# A nanobody against a MerR family transcriptional regulator

A surface of alanine, serine and glycine offers little for a large side chain to grip, while exposed charges are costly to bury without a partner. This mostly helical site on a MerR family transcriptional regulator from Pseudomonadota poses both problems, with small residues lying among arginines and glutamates. All structures and binding changes described here come from computation, not experiment.

Target sequence: MKIAEAAARSGLSIDTIRFYERSGLLPPIARGADGMRRFSPETVDWLRLLASLRETGMELRAMRRFAELYRQGDATIPERRRILQDHAASLNGRRAALDRCAALLAHKLQRYCEIEGG

Starting nanobody: QVQLVESGGGLVQAGGSLRLSCTASGYILSLFTTAWYRQAPGKERELVAAIWRDGSTYYADSVKGRFTISRDNTKNTVSLQMDSLKPEDTAVYYCNAVSNGLFYLRFLDFWGQGTQVTVSS

Numbering runs sequentially along each chain rather than following an antibody scheme. Residues belong to the nanobody unless labelled as the target's.

Initially, framework residues Y37, L47 and W111 lie against the target's first helix, CDR2 reaches the adjoining loop, and CDR3 spans target R9, R48, S52 and E55. Each mutant is built from and compared with the current lead, which begins as the starting nanobody.

## CDR2 and CDR3 along the first helix

The first mutant combines R53I and Y58F in CDR2, where R53 forms a salt bridge with target E55 and Y58 rests against target A4 and I14. Predicted binding is weaker. I53 finds no lasting partner, and F58 keeps only target A4. N100 gains a hydrogen bond to the backbone of target G11 but loses one to target S52, and W52 loses its packing against target L12. Removing the charge pair may let the loops shift.

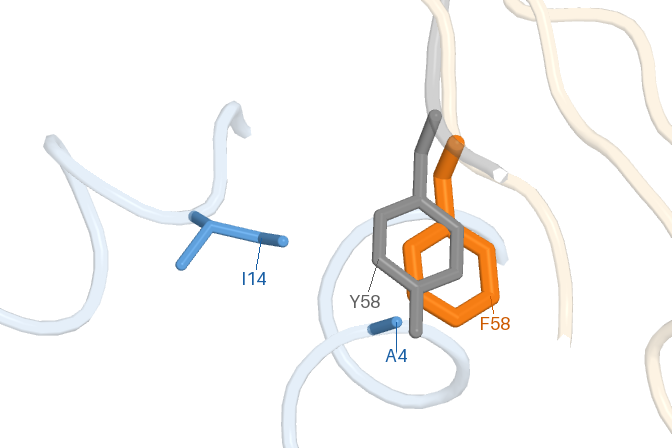
Y58F near target A4 and I14, with the old side chain gray, the new one orange and target residues blue. Here and below, any dashes link polar atoms that lie close in one sampled model; only those that persist from model to model count as bonds in the text.

R53F and Y58M alter the same positions, joined by V98Y at a CDR3 valine touching target R9. The result is a large predicted loss. No reliable binding geometry emerges, so any explanation is tentative, but tyrosine may be too bulky so near the helix.

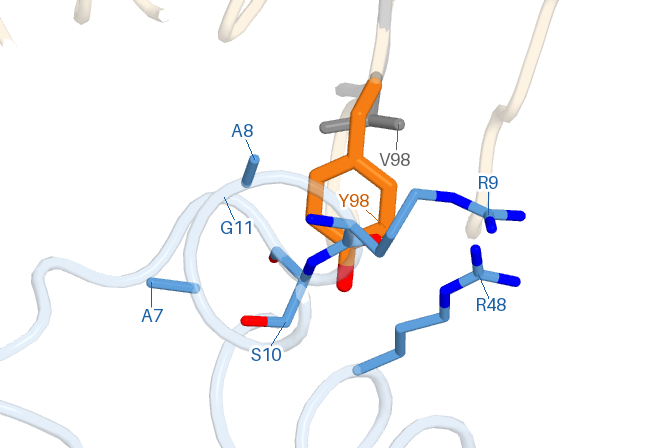
V98Y overlaid on the lead's pose, with target A7 through G11 and R48.

Y58W and V98L enlarge the side chains that meet target A4 and I14 and target R9, respectively. This pair is predicted to diminish binding. L98 reaches target S10 as well as R9, while W58 keeps target A4 but loses I14. Extra bulk does not seem to give a better overall fit.

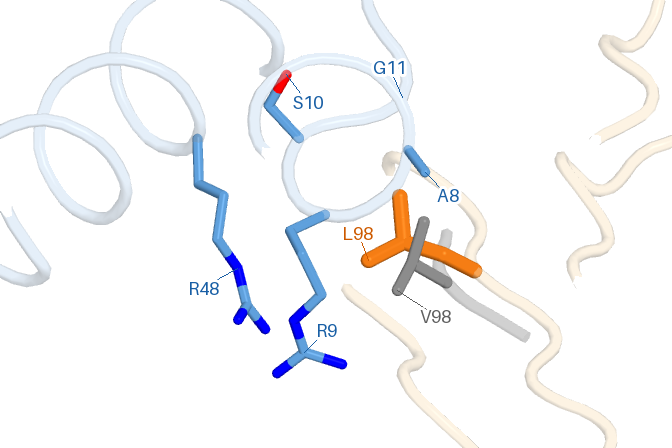
V98L beside target A8 through G11 and R48.

Y58F returns with N96W and F107L. Y58 covers target A4 and I14, while in CDR3, N96 grazes target R9 and F107 lies against target S10 and R48. Predicted binding is much weaker, and the model cannot place the nanobody with confidence. An aromatic ring can stack against arginine in a way leucine cannot, though crowding by W96 is also plausible.

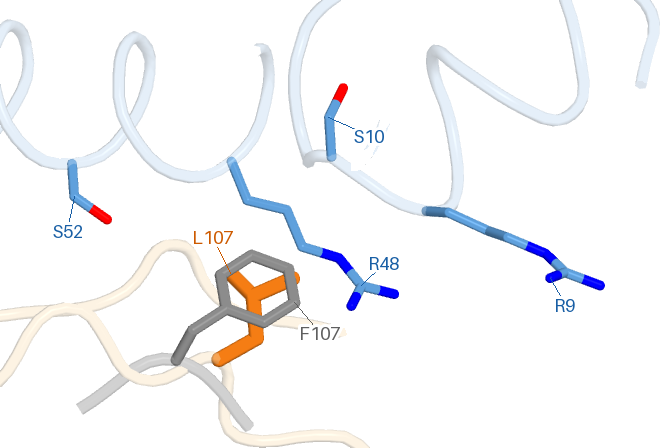
F107L with target R9, S10, R48 and S52.

The next mutant carries Y58M, V98L and L102I, at residues touching target A4 and I14, target R9 and target E55, respectively. It is expected to be a far weaker binder. Its docking is uncertain, and although all the new residues are hydrophobic, their shapes may not suit these surfaces.

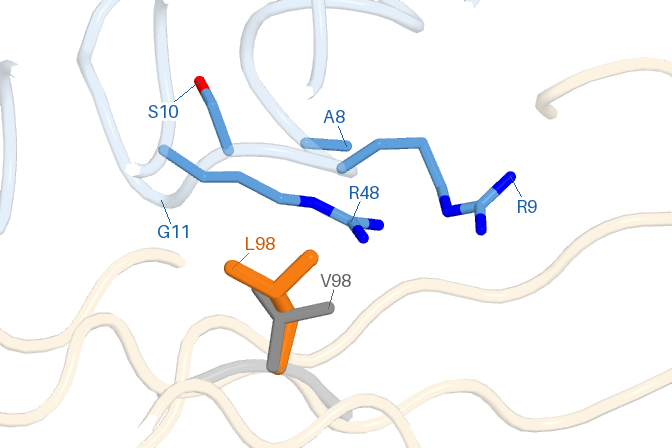
V98L superimposed on the lead's pose, near target A8 through G11 and R48.

## The charged patches

R53P removes the arginine paired with target E55, N96E adds an acid where asparagine skims target R9, and L102D replaces a leucine lying against target E55. Together they are predicted to be deleterious. E96 forms a salt bridge with target R9, N100 bonds to the backbone of target G11, and L105 reaches target R94 and L98. However, F107 leaves target S10, P53 holds nothing, and D102 sits near the negative charge of target E55. Swapping attraction for repulsion there probably outweighs the gains.

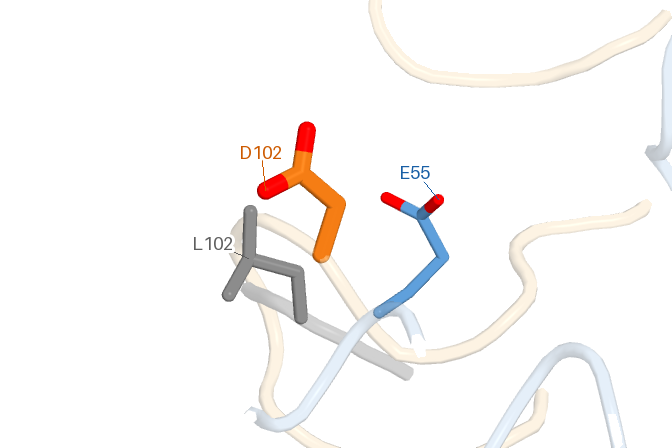
L102D near target E55, with the old binder overlaid on the new pose.

V98G and D109S trim a valine touching target R9 and an aspartate that forms salt bridges with target R9 and R48. Predicted binding falls sharply, with no dependable complex to inspect. Target R9 would lose packing and a countercharge at once, which could explain the drop.

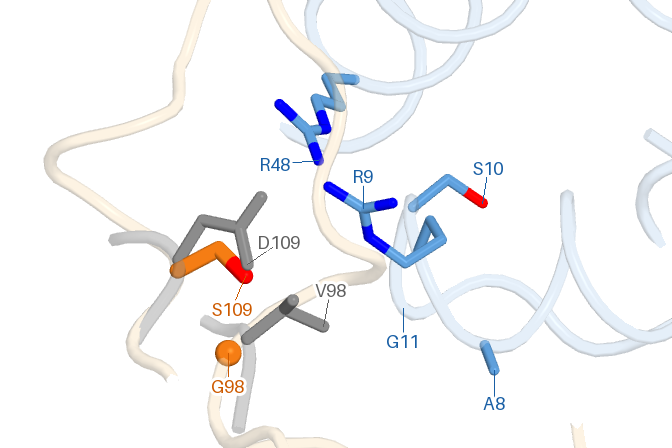
V98G and D109S placed on the lead's pose, with target A8 through G11 and R48.

A35Y enlarges an alanine that just brushes target A8, and R53K substitutes lysine for the arginine paired with target E55. A large loss is predicted, and the binding mode is unresolved. Since lysine keeps the positive charge, crowding by tyrosine is a reasonable suspect, though lysine's shorter reach may matter too.

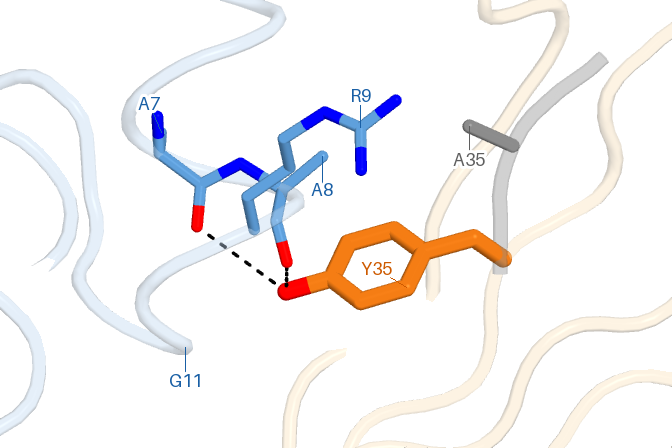
A35Y beside target A7, A8, R9 and G11.

T33Y, Y58W and D109Y each introduce a new aromatic side chain. T33 in CDR1 lightly meets target A8 and G11, Y58 contacts target A4 and I14, and D109 pairs with target R9 and R48. The combination is predicted to diminish binding greatly. No convincing arrangement is found, perhaps because the arginines lose their acid while Y33 crowds the helix end.

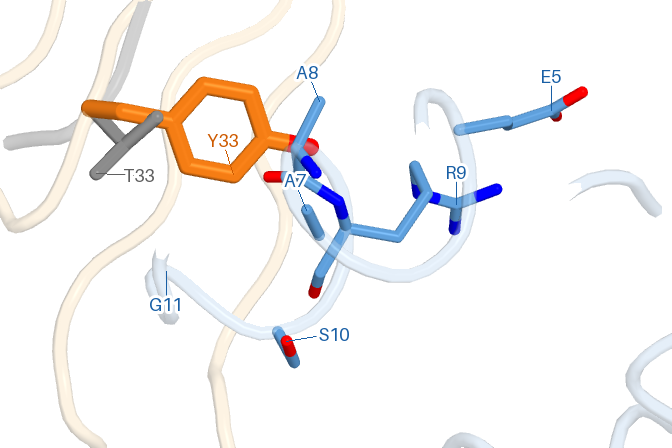
T33Y overlaid on the lead's pose, with target E5 and A7 through G11.

## The target's loop and the surface around its S52

W52I, N100S and D109Q come next. W52 covers target A7 and L12 and hydrogen-bonds to the latter's backbone. N100 bonds to target S52 through its own backbone and both touches and hydrogen-bonds to target E55, while D109 pairs with target R9 and R48. This mutant is expected to bind far more weakly, and its placement is unreliable. Isoleucine lacks tryptophan's hydrogen-bond donor and glutamine lacks aspartate's charge, so several anchors may fail together.

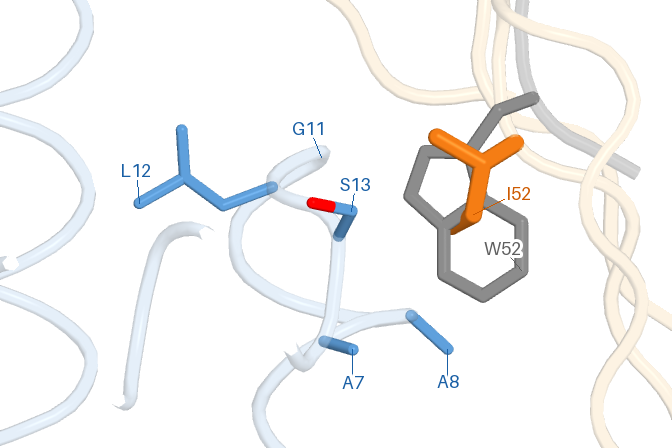
W52I with target A7, A8, G11, L12 and S13.

N100I replaces the asparagine bonded to target S52 and E55, and F103K changes a CDR3 residue with no persistent target contact. The pair is predicted to boost binding and becomes the current lead. I100 nestles against target S52 and E55 without the hydrogen bonds, K103 remains unengaged, and the contacts of V98 with target R9 and L102 with target E55 lapse. Exposed hydrogen bonds compete with water, so nonpolar packing may be worth more here, but a contribution from K103 cannot be excluded.

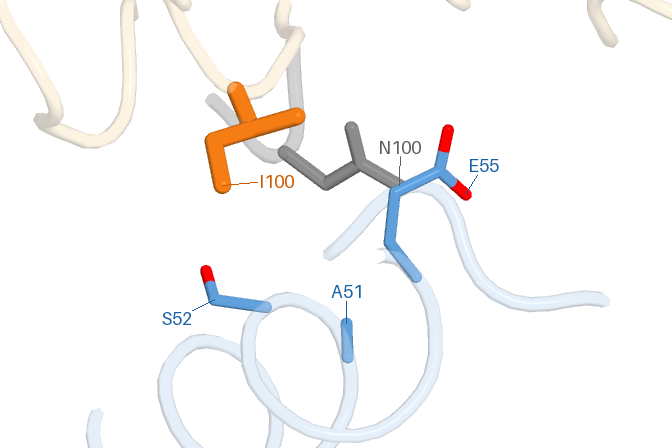
N100I beside target A51, S52 and E55.

In this lead, T33 rests on target G11 and F107 on target S10 and R48. Changing them with T33E and F107H makes predicted binding much weaker. The model settles on no clear complex. Glutamate may be hard to accommodate against a glycine, and histidine offers a smaller, more polar ring than phenylalanine.

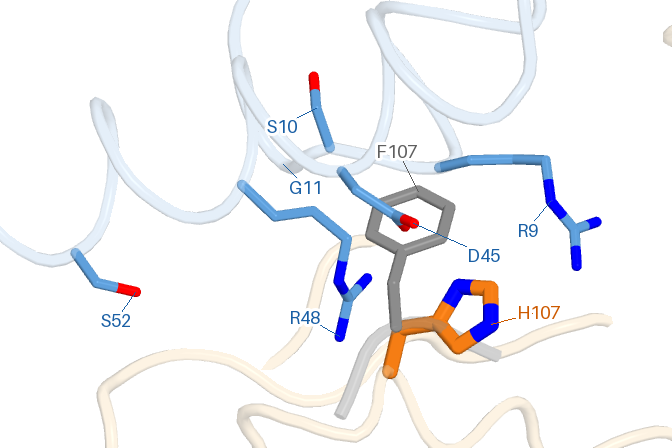
F107H with target R9, S10, G11, D45, R48 and S52.

V98N and F107M alter a valine that now only skirts target A8 through G11 and the ring covering target S10 and R48. The outcome is a steep predicted loss, with no trustworthy pose. All three substitutes for F107 accompany large losses, suggesting that its ring matters, although none is tested alone.

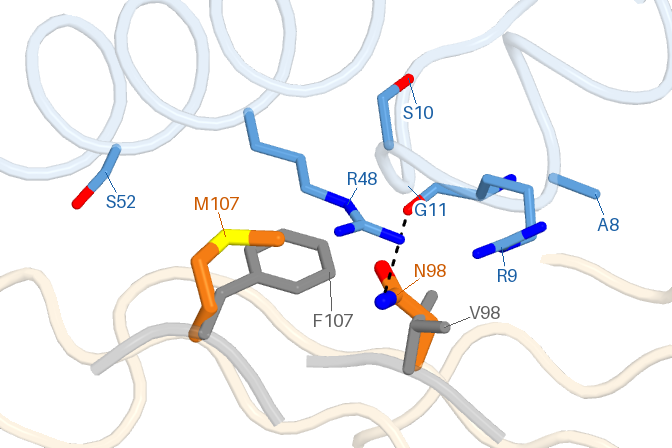
F107M and V98N near target A8 through G11, R48 and S52.

R53S removes the salt bridge to target E55, while I100N restores asparagine where isoleucine meets target S52 and E55. Weaker binding is predicted. S53 has no stable partner, and N100 touches target A51 and hydrogen-bonds with target S52 and the backbone of target S10. V98 regains target R9 and L102 reaches target T56, but T33 and L47 lose target G11 and A8, respectively. Neither new residue engages target E55, a plausible cause.

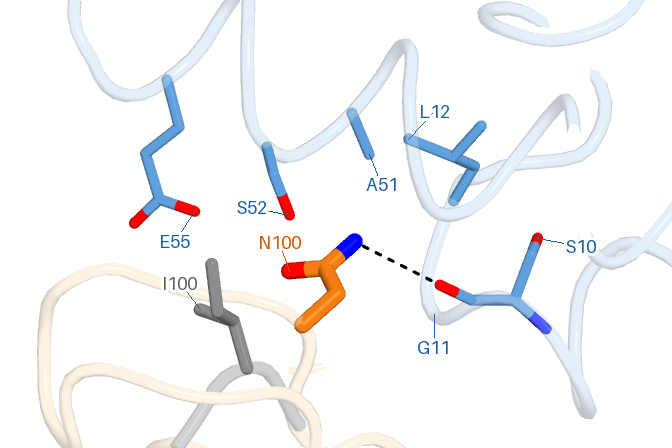
I100N with target S10, G11, L12, A51, S52 and E55.

T33Y enlarges the threonine on target G11, and I100V shortens the isoleucine on target S52 and E55. These changes are predicted to be strongly deleterious, leaving the docking in doubt. Valine may pack less fully, but both mutants containing Y33 fare very poorly, which also fits a shortage of room there.

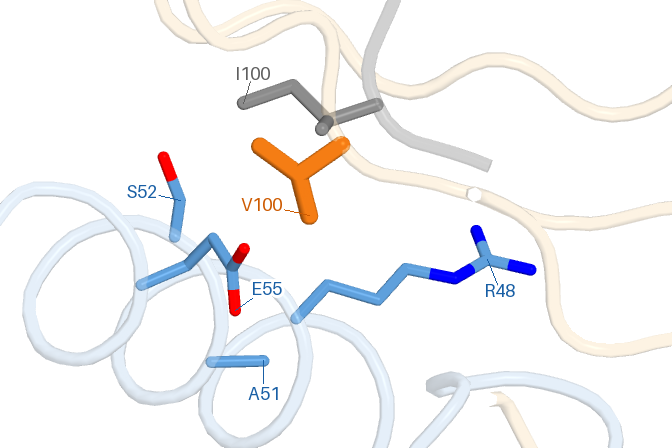
I100V near target R48, A51, S52 and E55.

A50F and W52N move bulk within CDR2, where A50 has only a glancing contact with target A8 and W52 holds target A7 and L12. This mutant is expected to be a weaker binder. F50 presses against target A8 and Y58 recovers a contact with target I14, but N52 merely brushes target L12 and S13. The added ring apparently cannot replace tryptophan's packing and backbone hydrogen bond.

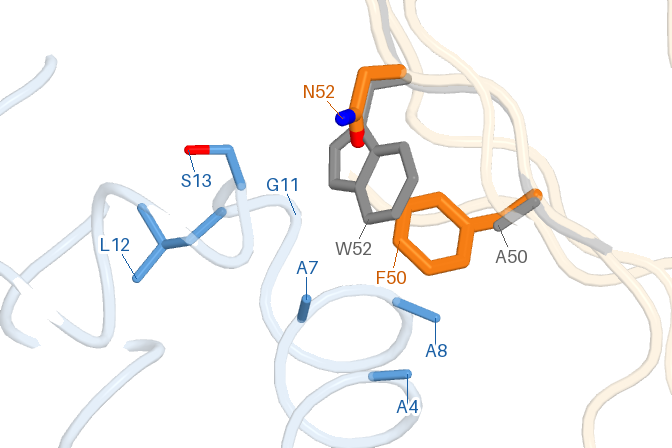
W52N and A50F with target A4, A7, A8, G11, L12 and S13.

## The periphery of the interface

I28P and F32M in CDR1 and S99G in CDR3 change residues that make no sustained contact with the target. There is a predicted gain, and this mutant becomes the current lead. The new residues do not engage the target either, yet Y37 and V98 now meet target R9, and framework R45 forms a salt bridge with target E5. Proline restricts a backbone and glycine frees it, so altered loop shape could improve the seating, but the contacts do not show which change is responsible.

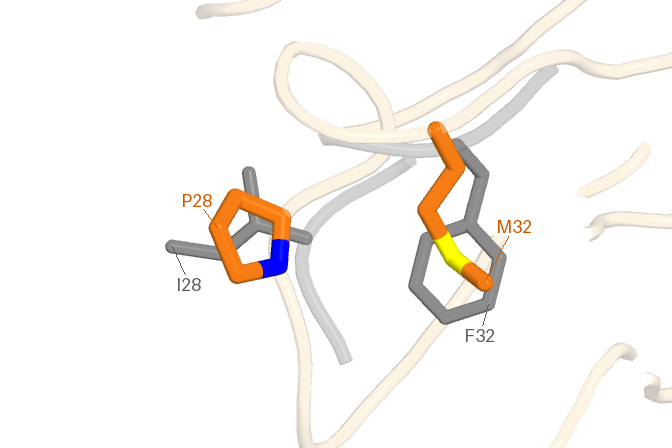
I28P and F32M, with no target residue near enough to be drawn.

R53N, N96L and L105P replace the partner of target E55, a residue at the fringe of target R9, and a leucine resting on target L91. Predicted binding is far weaker, and no well-defined complex results. Besides the missing salt bridge, proline may distort CDR3 and give up a hydrophobic contact.

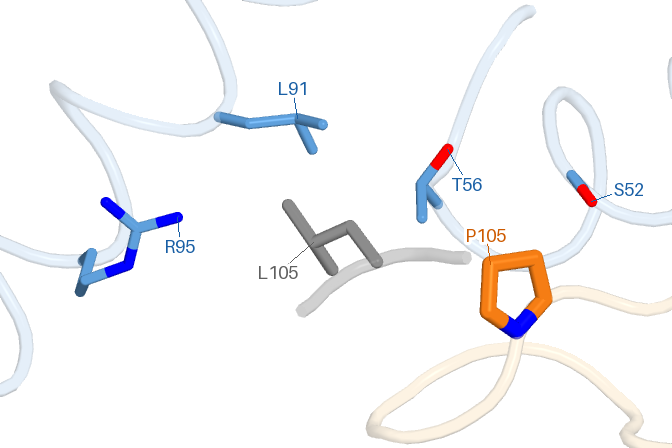
L105P overlaid on the lead's pose, with target S52, T56, L91 and R95.

## What the target asks of a binder

The best design carries I28P, F32M, S99G, N100I and F103K. It is predicted to bind more strongly than the starting nanobody, with moderate confidence in the modelled interface.

Final nanobody: QVQLVESGGGLVQAGGSLRLSCTASGYPLSLMTTAWYRQAPGKERELVAAIWRDGSTYYADSVKGRFTISRDNTKNTVSLQMDSLKPEDTAVYYCNAVGIGLKYLRFLDFWGQGTQVTVSS

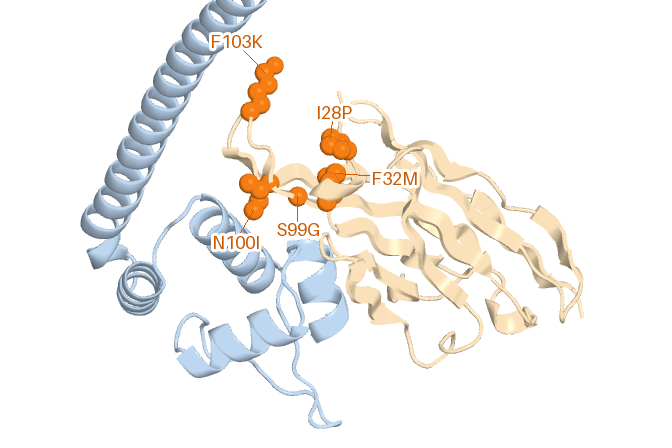
The final complex, with the target pale blue, the nanobody pale orange and side chains that differ from the start as orange spheres.

Every mutant combines changes, so the preferences at individual positions are inferences. The predictions favor complementary charges: R53 for target E55, and D109 for target R9 and R48. Framework R45 also pairs with target E5, though it lies near the positive charge of target R9.

They also favor tryptophan at 52 for the target's loop, phenylalanine at 107 over target S10 and R48, and isoleucine at 100 against target A51, S52 and E55. Compact T33 and V98 suit the end of the first helix, Y37, L47, Y58 and W111 cover its face, and L105 reaches target L91.

The changes to avoid, on these predictions, are added bulk at 33, 35 or 98, an acid beside target E55, and loss of the charge pairs or aromatic anchors. New contacts alone do not ensure stronger predicted binding, while loop positions outside the contact surface deserve attention.